# Mutating a minibinder against an ATP synthase subunit

The target was the ATP synthase F1 complex delta/epsilon subunit N-terminal domain-containing protein from a Bacteroidales bacterium.

Target sequence: MKLEVLSEKGVLVSKEVSSVILPGLEGSFGILPDHTPFLSMLTKGHLTYFAPDETSMDIEGGFVEVRNDRVCVCLTV

Starting binder: SLRIKEIEVDGLRYELKFEAEDEKDVPDIVEEARKLLKKHSDSTKQMLKANVKNPDDKLNLGGLKITLKNGKEVTVDVKVRLEPN

Predicted starting complex, target first:
Amino acid sequence: MKLEVLSEKGVLVSKEVSSVILPGLEGSFGILPDHTPFLSMLTKGHLTYFAPDETSMDIEGGFVEVRNDRVCVCLTV
Amino acid sequence: SLRIKEIEVDGLRYELKFEAEDEKDVPDIVEEARKLLKKHSDSTKQMLKANVKNPDDKLNLGGLKITLKNGKEVTVDVKVRLEPN
């Protein structure tokens, strides 16, 4: 599963990952491979991914698009 | 109609929600979901350890895409927690 994290300054993350945890409107949610197409807003919180070791970054918000085993996060800041 | 099923895989308790008009499809949907979830048990455990402080709290995994042998596609909404002792 490919994770890309994009900002106004460019690509912050472009990695093959096993899973991702994102801060959603109703709390944190996890994404595994084979997820259905999904588009959601992200809140302020922690973006965590595993490749396979845990890496976490703070975000102020944005949105996520998931499809075809790709996770694209677009940050607002 | 909406179906809700619970299964255990590798010490994890999953709640599966999905639409199935034909009750005969339910066992097939659950079995295909079990296979996909079993492939990711280690990753799911990592996510739970990183994000969940209370073992009774569930993590939302969203929808999984299941393709039945007849080519029918089903979305299964998934929540997970550690299996209680």

Every structure and binding effect described here was predicted by computation, not measured.

## Trial 1: Thr44 to Val, Asn60 to Asp

The predicted effect of these binder mutations was positive. In helix 1, Val44 packed against target Leu32, which threonine had only grazed, plausibly a better hydrophobic match. In strand 3, Asp60 kept the backbone hydrogen bond to target Gly30 and added contact with target Phe29. Either mutation could have helped, and both entered the parent sequence, the best design so far.

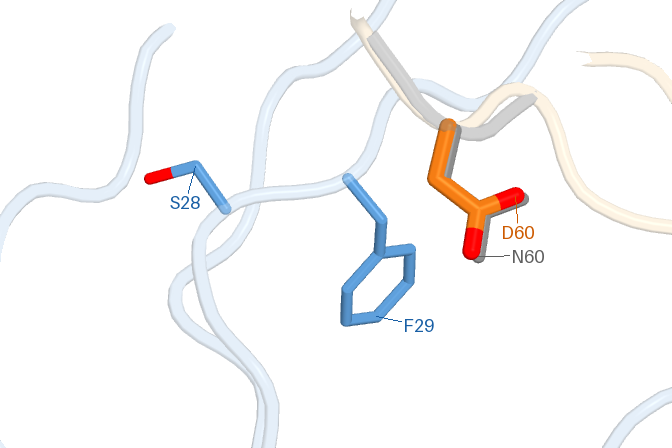
Asn60 to Asp near target Ser28 and Phe29, with the old side chain gray, the new one orange and target residues blue. The close-ups each come from a single predicted structure, whose polar contacts are dashed; the text follows the consensus of the predictions, so the two can differ.

## Trial 2: Pro27 to Arg, Asp60 to Ala

This pair made binding less likely, by the model, and was dropped. Binder position 27, in helix 1, had no stable target contact either way. Ala60 kept the backbone bond but lost target Phe29, perhaps being too short to reach it.

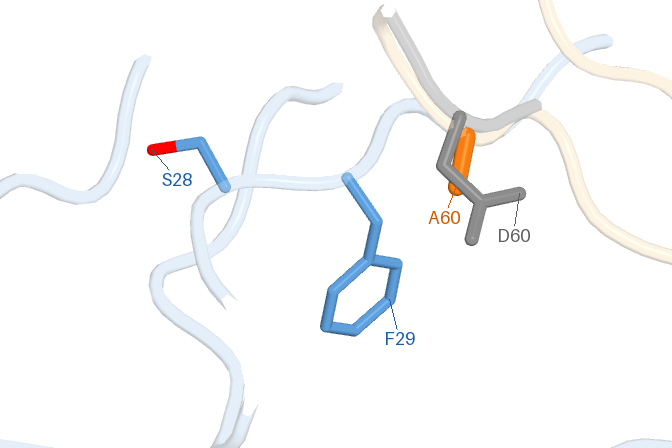
Asp60 to Ala near target Ser28 and Phe29.

## Trial 3: Leu36 to Phe

This helix mutation had a negative predicted effect and was discarded. Leucine had rested against target Asp34, whereas the ring met target Leu32. Binder Lys65 also lost its backbone bond to Asp34, so the added bulk may have disturbed the fit along that target loop.

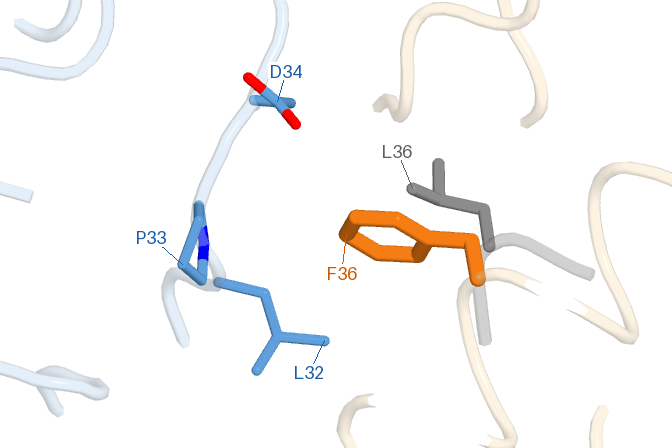
Leu36 to Phe beside target Leu32, Pro33 and Asp34.

## Trial 4: Ala50 to Ser, Leu59 to Phe

The predicted effect was roughly neutral, so the parent sequence stayed. In strand 3, Phe59 reached beyond target Phe29 to Ile21, Ser28 and Gly30. Binder Ser50 traded packing against target Phe50 for a hydrogen bond to target Glu54. With other contacts also shifting, gains and losses may have cancelled.

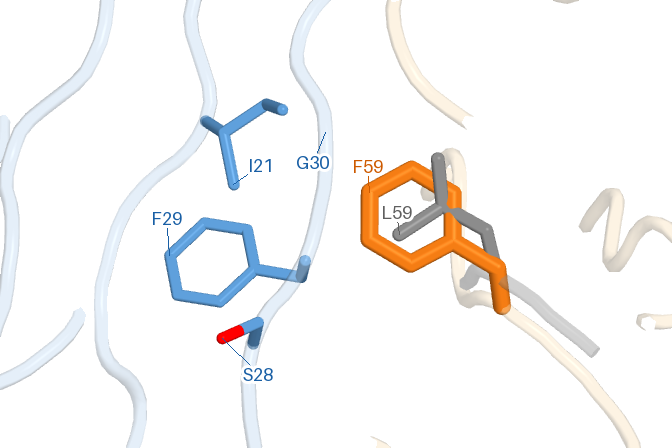
Leu59 to Phe among target Ile21, Ser28, Phe29 and Gly30.

## Trial 5: Asp60 to Ser, Leu61 to Phe

By the model, this variant was far less likely to bind, and it was set aside. Ser60 lost contact with target Phe29. Phe61 added target Leu32 but lost its backbone hydrogen bond to target His35. New contacts elsewhere apparently did not compensate.

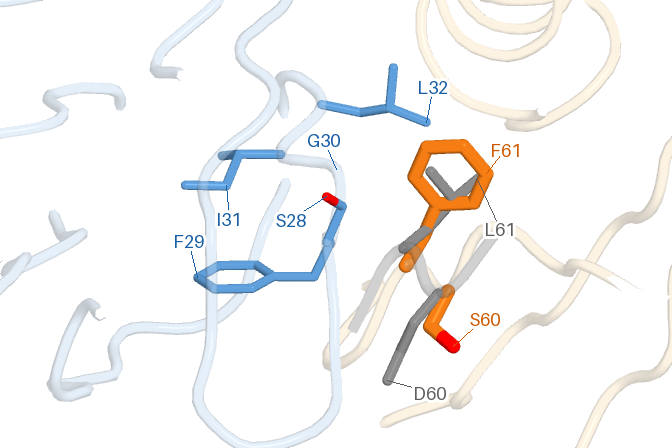
Leu61 to Phe and Asp60 to Ser along target Ser28 through Leu32.

## Trial 6: Met47 to Ile, Leu64 to Pro

The predicted effect was negative, and neither mutation was kept. From the helix, Met47 had spanned target Ser19, Ile21, Leu32 and Phe50; the shorter, branched isoleucine reached only Ser19 and Ile21. Pro64, like leucine, merely brushed the target, but proline lacks a backbone NH and may have distorted strand 3.

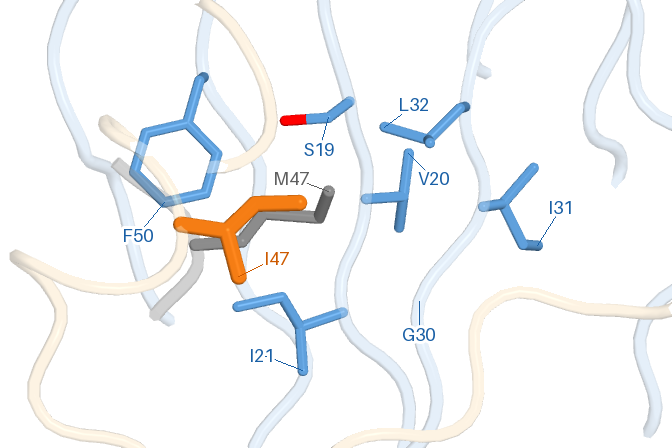
Met47 to Ile among target Ser19, Ile21, Leu32 and Phe50.

## Trial 7: His40 to Asp, Val44 to Ala

These helix mutations had a strongly negative predicted effect and were dropped. His40 had lain against target Leu32 and Pro33. Asp40 lost the proline and sat near target Asp34, where like charges probably repelled. The smaller Ala44 hardly reached target Leu32.

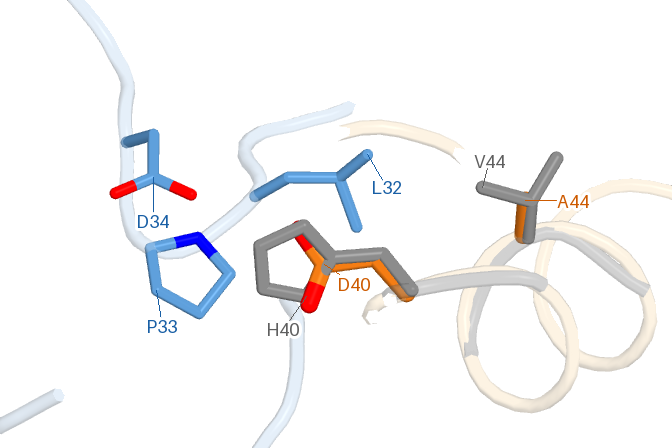
His40 to Asp and Val44 to Ala beside target Leu32, Pro33 and Asp34.

## Trial 8: Val44 to Trp

Tryptophan made binding far less likely, by the model, so valine stayed. Valine had fitted against target Leu32, but this variant could not be placed reliably on the target. The large ring may have lacked room.

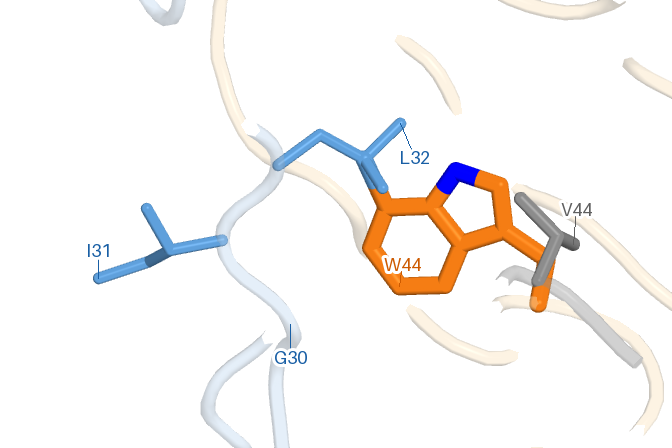
Val44 to Trp near target Gly30, Ile31 and Leu32.

## Trial 9: Val44 to Trp, Asp60 to Tyr

The predicted effect was again strongly negative, and the parent sequence stood. The modelled complex was too uncertain to interpret. Since Trp44 alone had done similar damage, the trial revealed little about Tyr60.

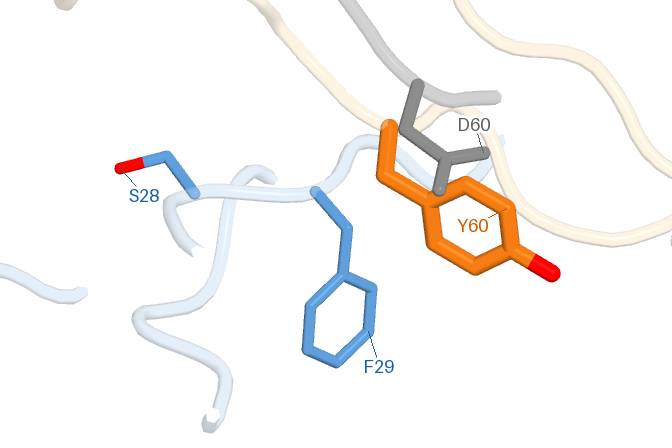
Asp60 to Tyr near target Ser28 and Phe29.

## Trial 10: Leu36 to Glu, His40 to Leu

This design was less likely to bind, by the model, and was not retained. Binder Glu36 lost the contact with target Asp34, possibly through charge repulsion. Leu40 held target Leu32 but not Pro33, and binder Gly63 lost its hydrogen bond to target His35.

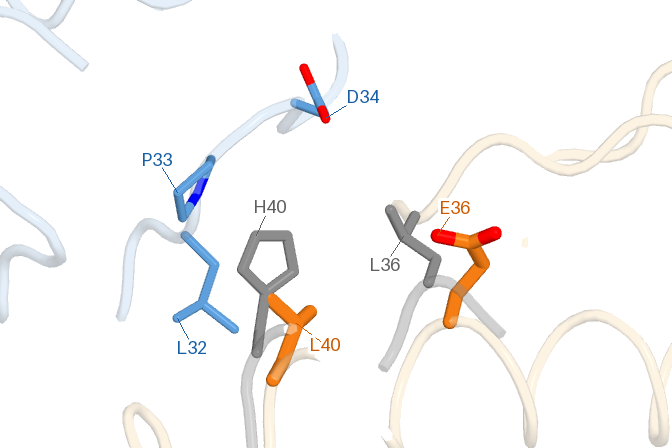
His40 to Leu and Leu36 to Glu beside target Leu32, Pro33 and Asp34.

## Trial 11: Val30 to Glu, Asn51 to Asp

A positive predicted effect brought both helix mutations into the parent sequence. Binder position 30 made no lasting target contact before or after. Asp51 stayed against target Ile21 and restored a hydrogen bond to target Ser28, seen in the starting design. Carboxylates accept such bonds well, which may explain the gain, although Asp51 was never tested alone.

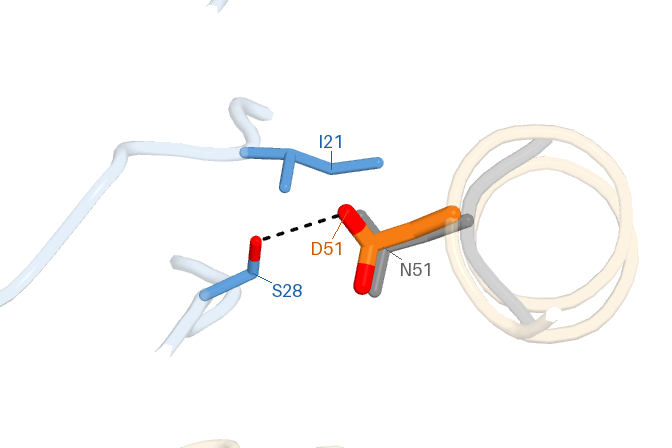
Asn51 to Asp near target Ile21 and Ser28.

## Trial 12: Leu64 to Tyr

By the model, tyrosine made binding more likely, and it was carried forward. Leu64 had by now settled against target His35. Tyr64 also covered target Leu32 and Asp34 and hydrogen-bonded to the Leu32 backbone. A broad ring with a polar tip seemed to suit this loop, despite contacts lost by binder Lys65 and Thr75.

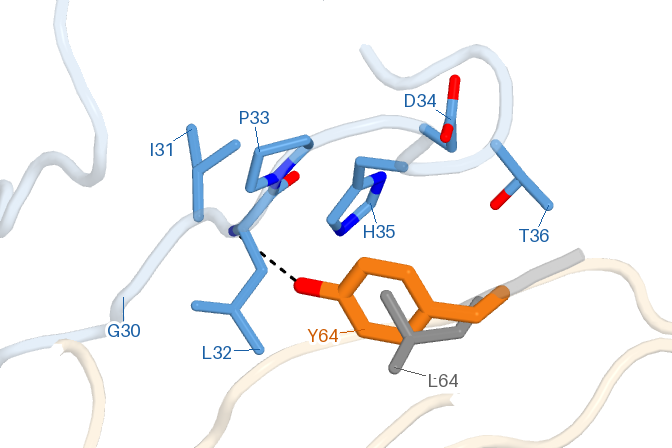
Leu64 to Tyr along target Gly30 through Thr36.

## Trial 13: Leu61 to Lys, Tyr64 to Phe

The pair had a large negative predicted effect and was discarded. No dependable arrangement emerged, so contacts could not explain it. Lys61 put a charge where leucine had met target Gly30, and Phe64 lacked tyrosine's hydroxyl; either might have mattered.

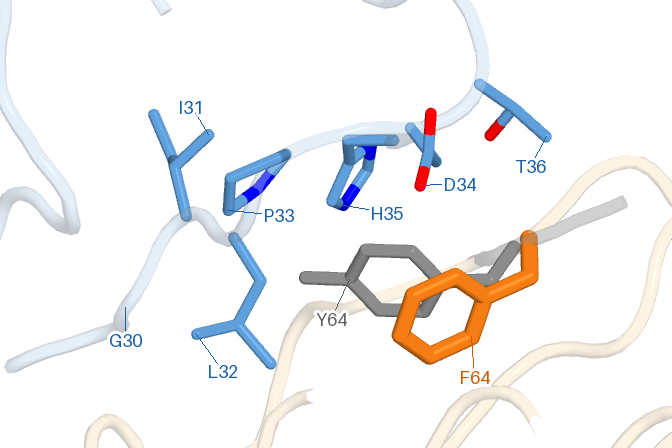
Tyr64 to Phe along target Gly30 through Thr36.

## Trial 14: His40 to Trp, Gly62 to Ser

Binding became far less likely, by the model, and neither mutation survived. Trp40 kept target Leu32 but lost Pro33, and binder Val44 slipped off Leu32. In strand 3, Ser62 gained a backbone hydrogen bond to target His35 while binder Leu61 and Gly63 lost theirs, suggesting a displaced strand.

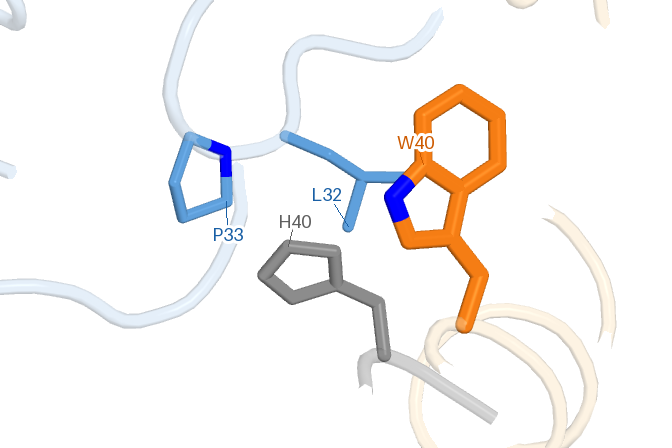
His40 to Trp beside target Leu32 and Pro33.

## Trial 15: Met47 to Phe, Leu61 to Arg

The predicted effect was strongly negative, leaving the parent sequence unchanged. The binder's placement was too uncertain to read contacts. A rigid ring may have fitted poorly where methionine lay among target Ile21, Leu32 and Phe50, or arginine may have been costly to bury near target Gly30.

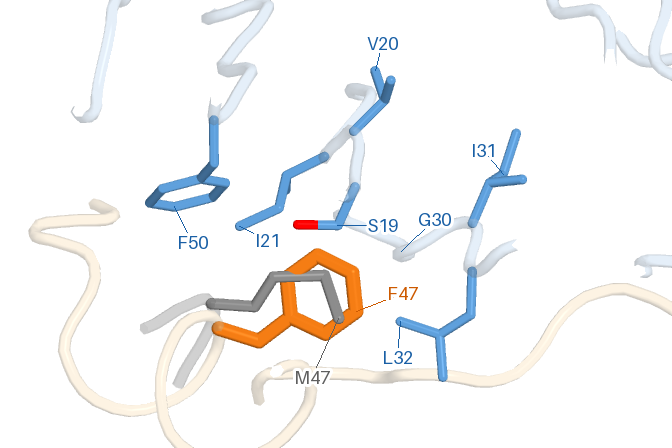
Met47 to Phe among target Ser19, Ile21, Leu32 and Phe50.

## Trial 16: Ser43 to Lys, Gly62 to Met

This variant was much less likely to bind, by the model, and was dropped. Both original residues had only skimmed the target. From the helix, Lys43 reached target Ser18, Leu32 and Pro33, while Met62 met target Phe29, His35 and Phe38. These added contacts did not explain the result.

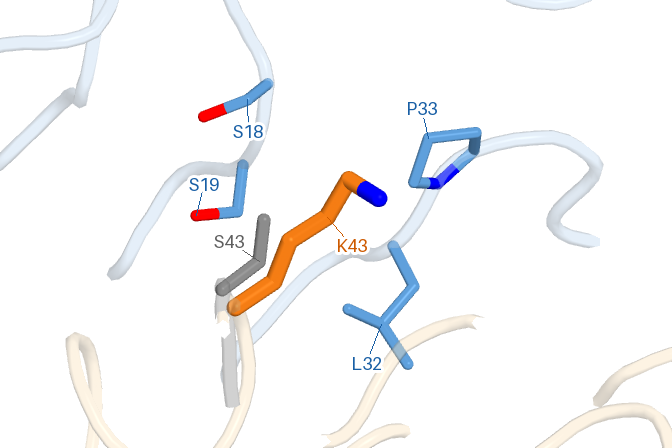
Ser43 to Lys near target Ser18, Ser19, Leu32 and Pro33.

## The final design

The best design came from trial 12 and carried Val30 to Glu, Thr44 to Val, Asn51 to Asp, Asn60 to Asp and Leu64 to Tyr. By the model, it was far more likely to bind than the starting binder, and its interface was predicted with confidence.

Final binder: SLRIKEIEVDGLRYELKFEAEDEKDVPDIEEEARKLLKKHSDSVKQMLKADVKNPDDKLDLGGYKITLKNGKEVTVDVKVRLEPN

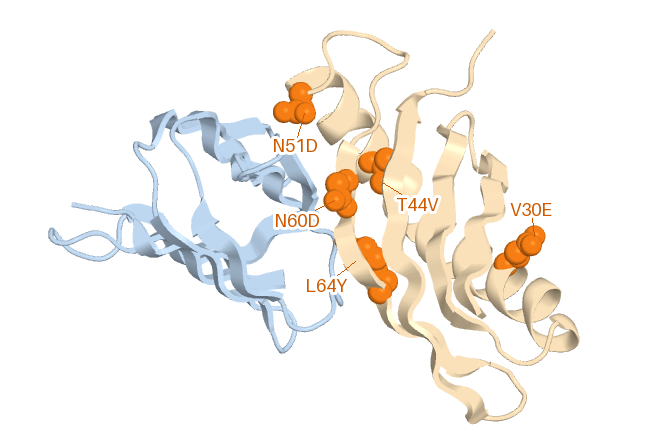
The final complex, with the target pale blue, the binder pale orange and the mutated side chains as orange spheres.

## What this target wants from a binder

On the binder's helix, the predictions favored histidine at 40 against target Leu32 and Pro33, a compact hydrophobic residue at 44, and flexible methionine at 47 across target Ser19, Ile21, Leu32 and Phe50. Asp51 offered a hydrogen-bond acceptor to target Ser28. Gln46, never varied, contacted target Phe50 and Pro52.

On the binder's strand, they favored backbone hydrogen bonds from Asp60, Leu61 and Gly63 to target Gly30, His35 and Thr36, with tyrosine at 64 covering the target loop. Leucine at 59 lay against target Phe29, and phenylalanine there appeared tolerable.

The predictions disfavored Phe36 and Trp44 in the binder. Paired mutations argued, less conclusively, against acidic residues near target Asp34 and against replacing binder His40, Met47, Leu61 or Gly62. Extra contacts alone did not ensure better predicted binding.